# A nanobody against a VapC family toxin

The surface this nanobody covers is a stretch of helices beside a short run of strand, where hydrophobic patches lie among charged side chains. It belongs to a type II toxin-antitoxin system VapC family toxin from Aurantimonas. Every structure and outcome here comes from a model's predictions, with no experiment behind it.

Target sequence: MNVVGIDTNVLLRALLNDDSVQSPAARRFLSKLTPTEQGFVGVPVILELFWVLRTRYQLPRNELSQTLFELLEAGSLIFEDFDTIVRCLSMFEEGNVDFSDAVIAERHHGQGCARTVTFDRNAARDLASMELLT

Starting nanobody: QVQLVETGGGLVQPGGSLRLSCAASGFTFSSYGMGWARQVPGKGLEWVSYISDKGRTLYQDSVKGRFTISRDNAKSTVYLQMNSLKPEDTAVYYCATNLFNSGRIPSMDSWGQGTQVTVSS

Co-folded model of the target and the binder:
């Protein structure tokens, strides 16, 4: 079984279909992935993709959530820390929790951290494992 | 000590339906996401569906709209309702969970022994 790492820009070109050369190339590459040659998408790539879609392309919460959940459903993609990503994206979809803050908190908890300290008042309010540093 | 036991496979005609069940034991079922994957002859292992501990469902494109994953935490059981079955759905179906947070589907880290589904006229 072969696994190929996929960078953020490949996912962006495929999702947005916004470049006459690169978007067809990205879509063809992803469509040729198989159960024996899968694409790997790390947590850094998911976080960067979320940030770019939200800030550069200004997708609203429901479109951003739907786009990322559809990506998570791609048949030949493997996602780092998949359970955590699904849980965090669900929290973002449902409420006032920032996706990146949720991922930070959940991954720290998974490493045995009792809490995560932050200066972000919204994160400390919205995530039980985050504590405002004063 | 972790056990996942799939049942409900069999032979069915195209267009038919089957319901797979997976009984889980040896871990706190309600705290983990559960998934189904399938071993298609000649094509390796591919993921089919996932349900999170909070009930969020995900489906591979080829089964979306035809398959429904669900869970019953009281019975420690996950289900896969398979409708409108096609010959391409023929595979050994495995129930799986990601107890050690490996972060990969279909490479979840705890698996059952599988149940055969055969769709043939």
């Amino acid at each position: 079984m072969n696994v190929v790492g996929i960078d953020t820009n490949v996912l962006l070109r495929a999702l947005l279909n916004d470049d006459s050369v690169q978007s067809p190339a990205a879509r063809r590459f992803l469509s040729k992935l198989t159960p024996t040659e899968q694409g790997f998408v790390g947590v850094p790539v998911i976080l960067e993709l979320f940030w770019v879609l939200r800030t550069r392309y200004q997708l609203p919460r429901n479109e951003l959530s739907q786009t990322l959940f559809e990506l998570l459903e791609a048949g030949s993609l493997i996602f780092e820390d998949f359970d955590t990503i699904v849980r965090c994206l669900s929290m973002f979809e449902e409420g006032n929790v920032d996706f990146s803050d949720a991922v930070i908190a959940e991954r720290h908890h998974g490493q045995g951290c009792a809490r995560t300290v932050t200066f972000d008042r919204n994160a400390a309010r919205d995530l039980a494992s985050m504590e405002l540093l004063t | 000590q972790v056990q996942l036991v799939e049942t409900g496979g069999g032979l069915v005609q195209p267009g038919g339906s089957l319901r797979l069940s997976c009984a889980a034991s040896g871990f706190t079922f309600s705290s983990y996401g559960m998934g189904w994957a399938r071993q298609v002859p000649g094509k390796g292992l591919e993921w089919v569906s996932y349900i999170s501990d909070k009930g969020r469902t995900l489906y591979q494109d080829s089964v979306k709209g035809r398959f429904t994953i669900s869970r019953d935490n009281a019975k420690s059981t996950v289900y896969l309702q398979m409708n409108s079955l096609k010959p391409e759905d023929t595979a050994v179906y495995y129930c799986a969970t990601n107890l050690f947070n490996s972060g990969r589907i279909p490479s979840m880290d705890s698996w059952g022994q599988g149940t055969q589904v055969t769709v043939s006229s």

Numbering runs sequentially along each chain rather than following an antibody scheme. Swapped residues always belong to the nanobody, and the residues they touch belong to the target. Each mutant is built from and compared with the reference, the leading design at that point, which is initially the starting nanobody.

## The strand edge and the helical face

Problem: In CDR3, G103 grazes target E80 and D81, I105 grazes I78, and P106 has no lasting contact. What do G103→R, I105→F and P106→R do together?

Solution: The mutant ranks far lower and is dropped. F105 rests against target F40, while R103 brushes E80 and R106 brushes I78. These contacts do not explain the loss, though removing proline may loosen the loop.

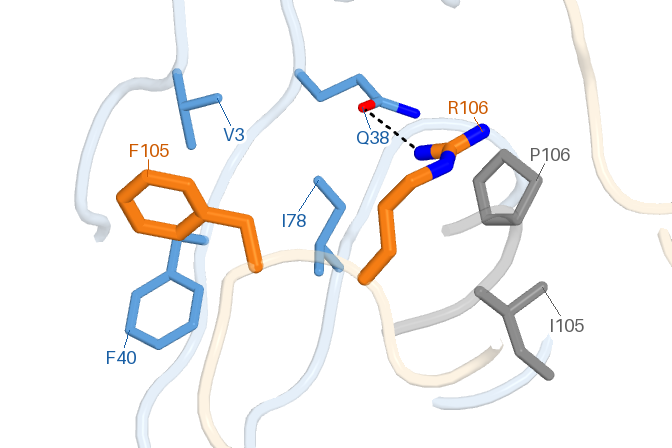
P106→R and I105→F near target Q38, F40 and I78, with old side chains gray, new ones orange and target residues blue. Here and below, any dashes link polar atoms that lie close in one sampled model; the text goes by what most predictions agree on, which may be fewer bonds.

Problem: D53 in CDR2 forms a salt bridge with target R87, and N98 in CDR3 lightly touches D83. How does D53→N with N98→F fare?

Solution: It brings a large predicted loss, and the nanobody cannot be placed reliably. Asparagine lacks the charge for a salt bridge, but the two swaps cannot be judged separately.

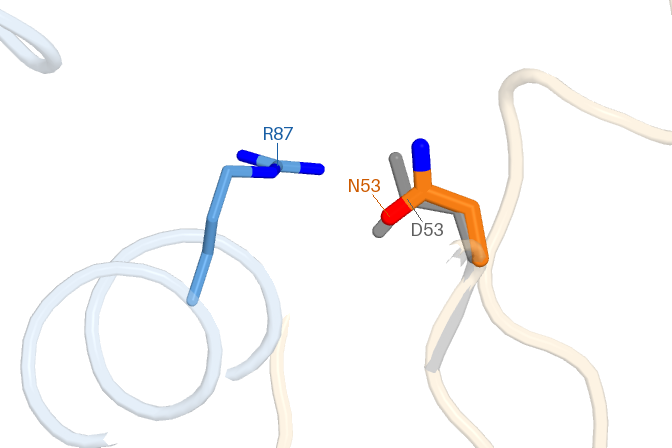
D53→N near target R87, overlaid on the reference pose.

Problem: G33 in CDR1 skims target D83. Y50 in CDR2 lies against F82, D83 and V86 and hydrogen-bonds to D83. What follows from G33→Q and Y50→F?

Solution: The pair is computed to be strongly unfavorable, with an uncertain pose. Phenylalanine lacks the hydroxyl that bonds to D83, and glutamine may crowd a space that suits glycine.

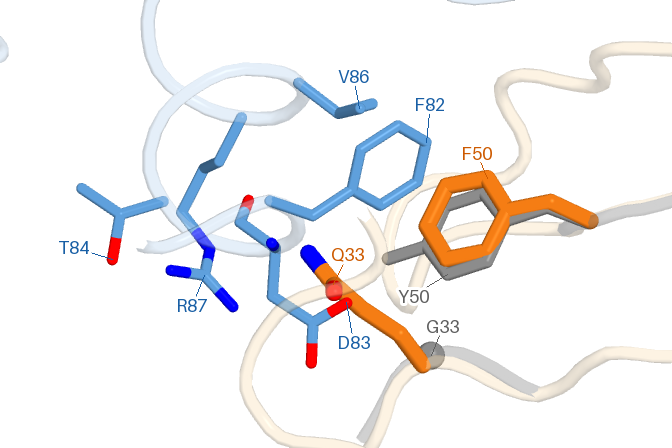
Y50→F and G33→Q near target F82, D83 and V86, overlaid on the reference pose.

Problem: In CDR2, R56 lies along target F69 and V86 and forms a salt bridge with E93, while L58 meets F69, E73 and F82. Where do R56→L and L58→M lead?

Solution: This mutant is expected to be a much weaker binder and has no dependable pose. Leucine cannot pair with E93, and flexible methionine may fit the aromatic patch less snugly.

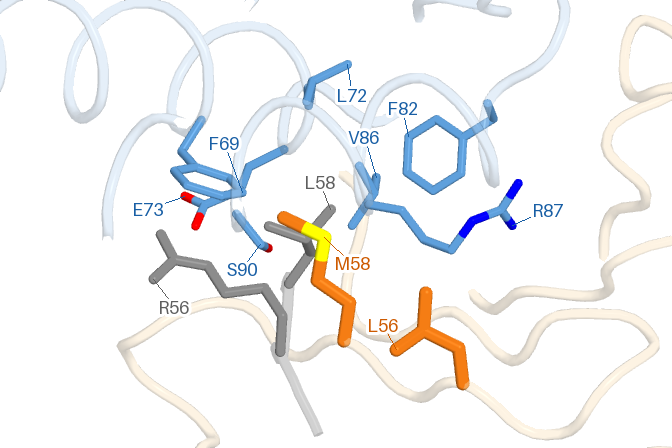
L58→M and R56→L near target F69, E73, F82 and V86.

## CDR3 and the flanks of CDR2

Problem: G103 sits at the fringe of target E80 and D81, and I105 at the fringe of I78. What happens with G103→R and I105→R?

Solution: The ranking is essentially unchanged, so the reference stays. R103 finds no lasting partner and R105 only brushes I78, suggesting that both lie at a tolerant edge. The earlier loss involving R103 therefore more likely comes from F105 or R106.

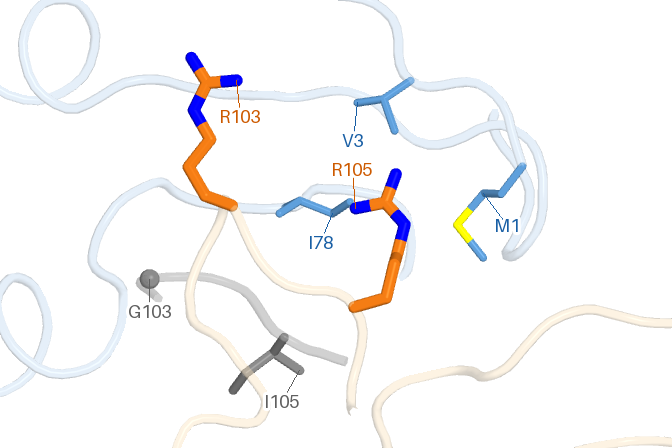
I105→R and G103→R near target M1, V3 and I78.

Problem: S52 in CDR2 just reaches target V86, and P106 has no regular partner. What is the effect of S52→T with P106→R?

Solution: A steep predicted loss follows, and the pose is unresolved. Such sparse contacts offer little explanation. Both mutants carrying R106 fall sharply, which may reflect a role for proline in shaping CDR3.

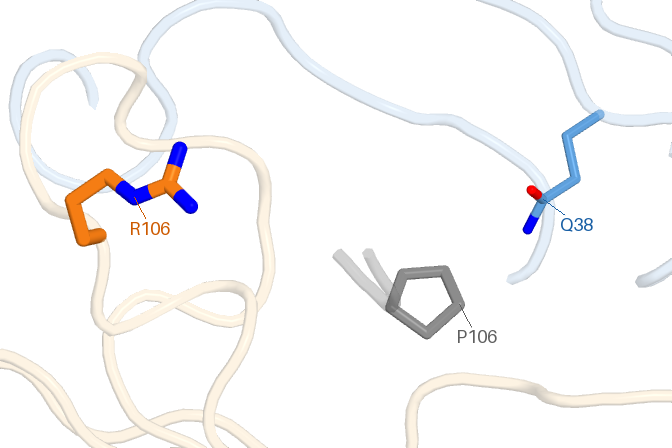
P106→R near target Q38, overlaid on the reference pose.

Problem: S52 grazes target V86, while L58 rests on F69, E73 and F82. How do S52→I and L58→A compare with the reference?

Solution: Together they rank much lower, without a trustworthy placement. Alanine probably leaves a gap over the two phenylalanines, and isoleucine may be too bulky for the serine's place.

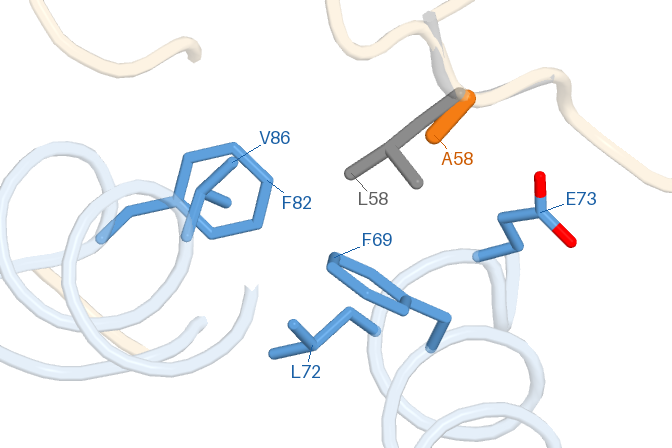
L58→A near target F69, E73 and F82, overlaid on the reference pose.

Problem: D53 pairs with target R87, G103 skims E80 and D81, and R104 has no consistent contact. What comes of D53→P, G103→D and R104→Y?

Solution: The combination is computed to be highly unfavorable and cannot be positioned with confidence. Proline may distort CDR2, and D103 would put negative charge beside two acidic target residues.

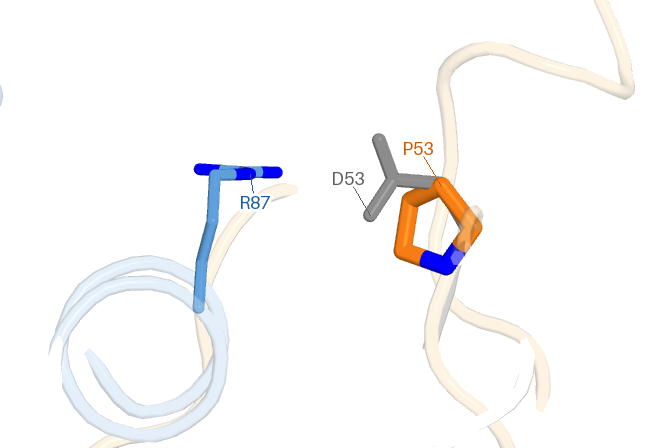
D53→P near target R87, overlaid on the reference pose.

## The patch around target F69 and E73

Problem: R56 contacts target F69 and V86 and pairs with E93. Y59 in CDR2 hydrogen-bonds to E73 through its backbone. What do R56→Y and Y59→R yield?

Solution: They yield a large predicted loss and an unreliable pose. Any similar backbone could bond to E73, so the missing positive charge at 56 is the easier explanation, though it is not isolated.

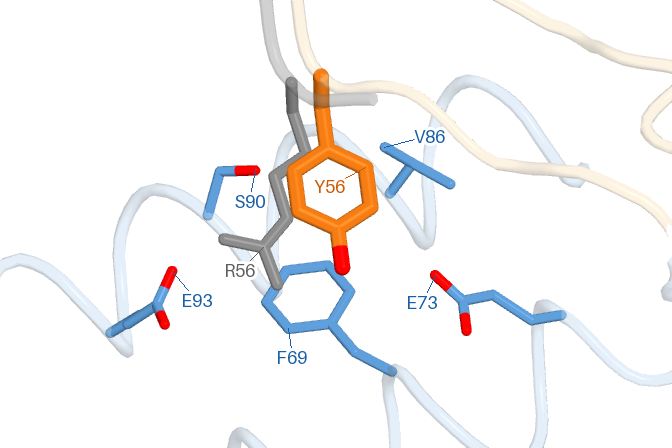
R56→Y near target F69, V86 and E93.

Problem: G33 borders target D83, L58 covers F69, E73 and F82, and R104 has no fixed partner. How does the nanobody take G33→R, L58→T and R104→V?

Solution: A far weaker binder is expected, its placement unclear. Threonine offers less hydrophobic surface than leucine, and arginine at 33 may lack room despite the attractive charge of D83.

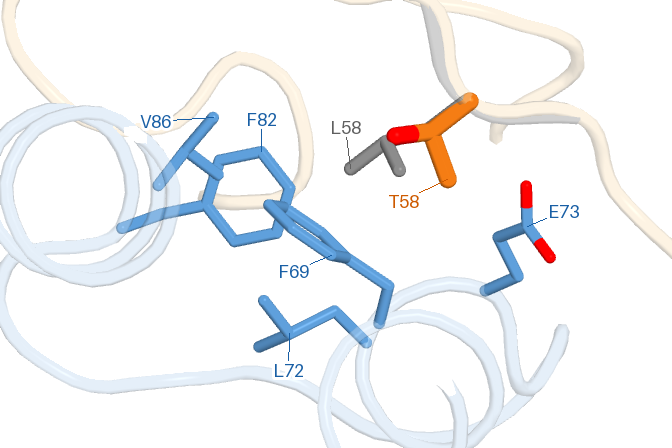
L58→T near target F69, E73 and F82, overlaid on the reference pose.

Problem: Y50 bonds to target D83 while contacting F82 and V86, S52 brushes V86, and L58 meets F69, E73 and F82. What about Y50→F, S52→A and L58→F?

Solution: The mutant ranks well below the reference, and no clear pose emerges. A greasier CDR2 is not enough: the hydroxyl at 50 is gone again, and a ring at 58 may fit poorly.

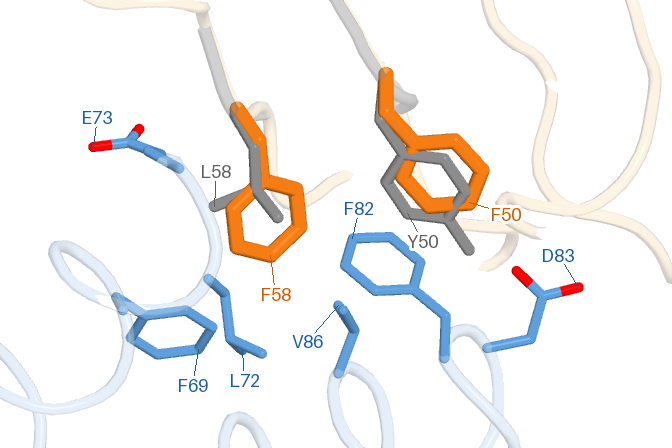
L58→F and Y50→F near target F69, F82 and D83, overlaid on the reference pose.

Problem: G33 and I105 lightly touch target D83 and I78 respectively, while R56 spans F69, V86 and E93. What results from G33→K, R56→I and I105→Y?

Solution: The predicted loss is large and the pose doubtful. Every replacement of R56 removes the charge facing E93, and every replacement of G33 adds considerable bulk, so either could contribute.

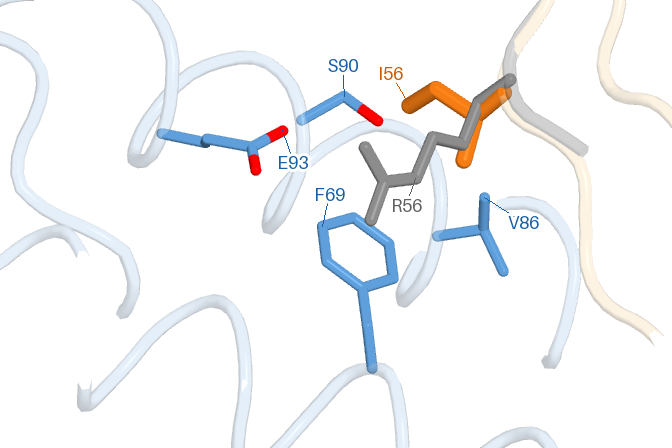
R56→I near target F69, V86 and E93, overlaid on the reference pose.

Problem: S31 in CDR1 skims target R87, L58 lies on F69, E73 and F82, and N98 skims D83. How do S31→L, L58→V and N98→K perform?

Solution: They are computed to be very unfavorable, leaving the binding geometry uncertain. Valine may be too short to stand in for leucine, and a lysine near D83 does not rescue the combination.

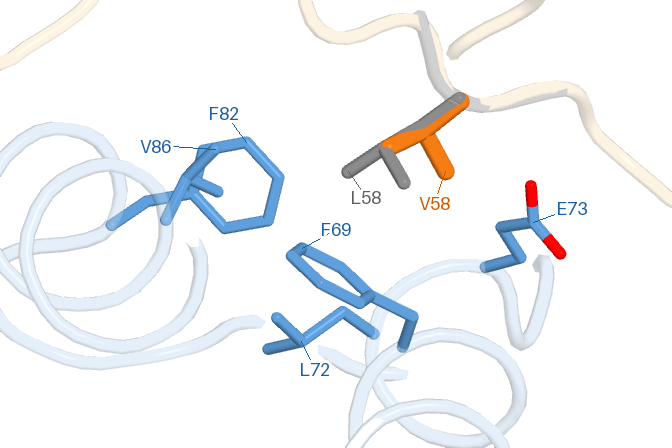
L58→V near target F69, E73 and F82, overlaid on the reference pose.

## The surface around target F82 and D83

Problem: Y50 contacts target F82, D83 and V86 and bonds to D83, while the backbone of Y59 bonds to E73. What changes with Y50→R and Y59→F?

Solution: The mutant drops far down the ranking and lacks a credible pose. Arginine could pair with D83 in principle, but probably cannot reproduce tyrosine's fit against F82 and V86.

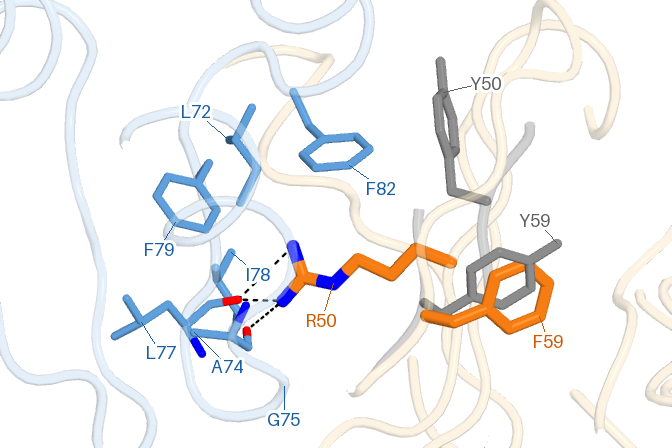
Y50→R and Y59→F near target L72, F79 and F82.

Problem: Y59 holds target E73 through its backbone, and N98 only brushes D83. What do Y59→H and N98→Y bring?

Solution: They bring a predicted gain, and this mutant becomes the reference. H59 keeps the backbone bond, while Y98 lies against target F82 and D83. Elsewhere on the nanobody, W47 exchanges target G75 for F82, Q60 picks up G75, L58 reaches V86, and D53 loses its salt bridge with R87.

The ring at 98 plausibly fills space that asparagine leaves open, though H59 may share the credit. The D53 salt bridge appears dispensable here, which weakens it as an explanation for the earlier D53→N loss.

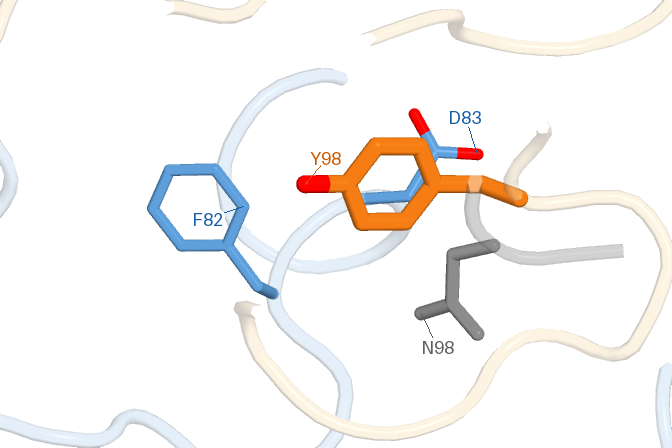
N98→Y beside target F82 and D83.

Problem: In the new reference, Y50 contacts target F82, D83 and V86 and bonds to D83. L58 covers F69, E73, F82 and V86, and N101 in CDR3 hydrogen-bonds to D81 and T84. What follows from Y50→Q, L58→P and N101→G?

Solution: The result is expected to be a much weaker binder, with no settled pose. The swaps remove an aromatic ring, a well-connected leucine and a polar side chain at once, and proline may also disturb the backbone.

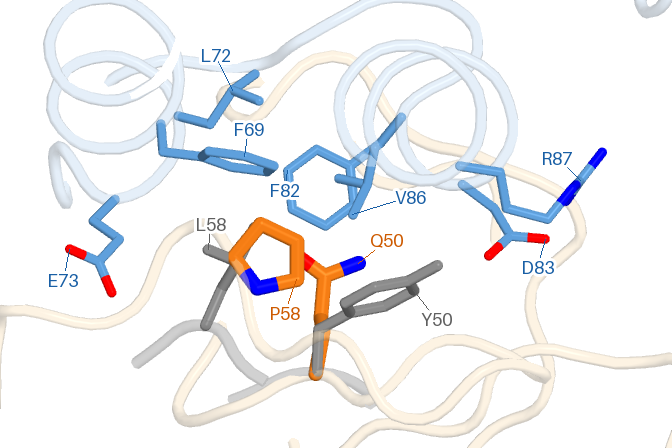
L58→P and Y50→Q near target F69, F82, D83 and V86, overlaid on the reference pose.

Problem: D53 now only grazes target R87, S102 in CDR3 has no lasting contact, and R104 grazes F79. How do D53→T, S102→D and R104→L fare?

Solution: They produce a heavy predicted loss, and the pose is again uncertain. The slight original contacts do not account for it. One possibility is that a more negative CDR3 is repelled by target D81 and D83.

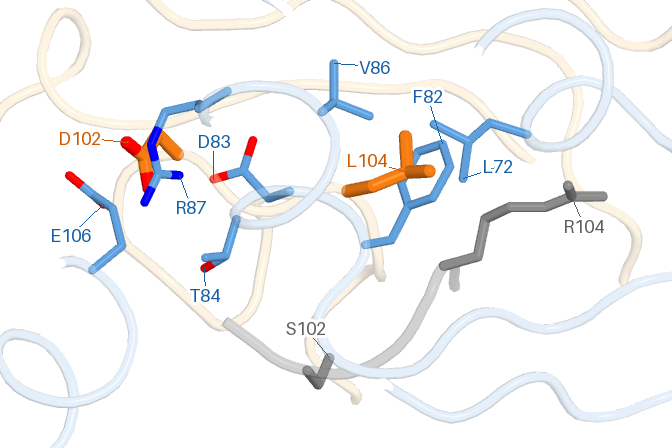
R104→L and S102→D near target F82, D83 and T84, overlaid on the reference pose.

Problem: Y98 rests on target F82 and D83, G103 skims F79, D81 and F82, and R104 skims F79. Where do Y98→F, G103→S and R104→N leave the design?

Solution: The mutant ranks higher and takes over as the reference. F98 keeps both contacts, and S103 lightly touches I78, F79, D81 and F82. N104 hydrogen-bonds to the backbone of target L77 and F79 and nestles against I78 and F82. In exchange, nanobody W47 loses F82, L58 loses F69, and N101 loses its bond to D81.

Asparagine's short amide, which can both donate and accept hydrogen bonds, seems well suited to this strand edge, although no mutant isolates it. F98 also appears in the poorly ranked D53→N mutant, so that earlier loss may depend on N53 or on the surrounding sequence.

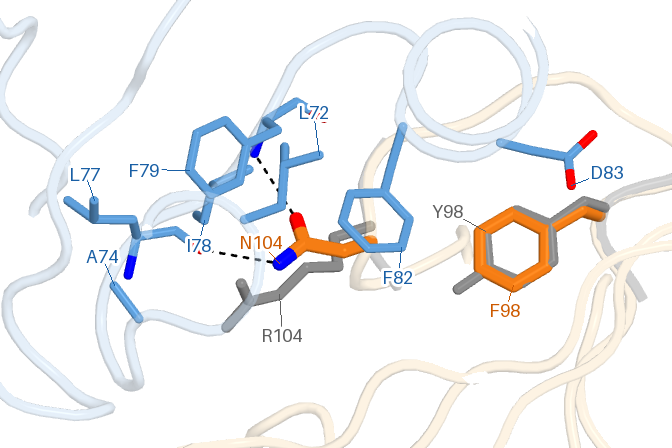
R104→N and Y98→F near target L77, I78, F79, F82 and D83.

## The whole interface

This last mutant is the best design overall. It carries Y59→H, N98→F, G103→S and R104→N, ranks far higher than the starting nanobody, and has a confidently predicted interface.

Final nanobody: QVQLVETGGGLVQPGGSLRLSCAASGFTFSSYGMGWARQVPGKGLEWVSYISDKGRTLHQDSVKGRFTISRDNAKSTVYLQMNSLKPEDTAVYYCATFLFNSSNIPSMDSWGQGTQVTVSS

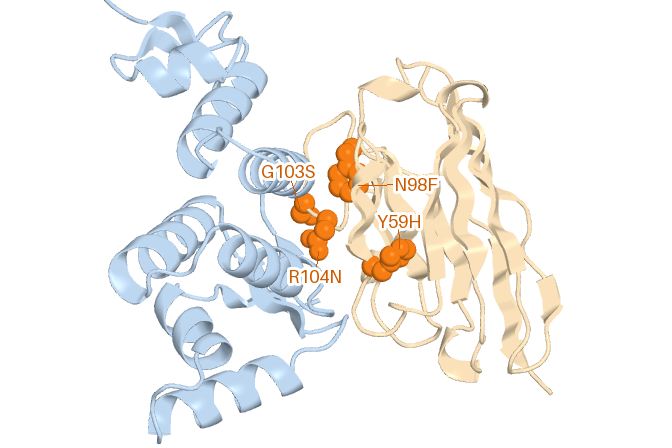
The final complex, with the target pale blue, the nanobody pale orange and the changed side chains as orange spheres.

The predictions favor a binder that surrounds target F82 and D83. That means tyrosine at nanobody position 50, with its hydroxyl facing D83, leucine at 58 against E73, F82 and V86, and an aromatic ring at 98, where a hydroxyl appears unnecessary. In CDR3, they favor a short amide at 104 for the backbone of target L77 and F79, while the backbone of S102 bonds to that of F82.

Around this center, they favor positive charges at R56 and K64 to meet target E93 and E73. The backbones of nanobody H59 and D61 also bond to E73, and framework residues E46, W47 and Q60 extend the contact over target P35, E73 and G75.

The predictions argue against replacing nanobody Y50, R56 or L58, and suggest caution with bulk at 33, changes at 52, 53 or 106, and acidic residues at 102 or 103. Because every mutant combines swaps, these warnings apply most firmly to the combinations tried.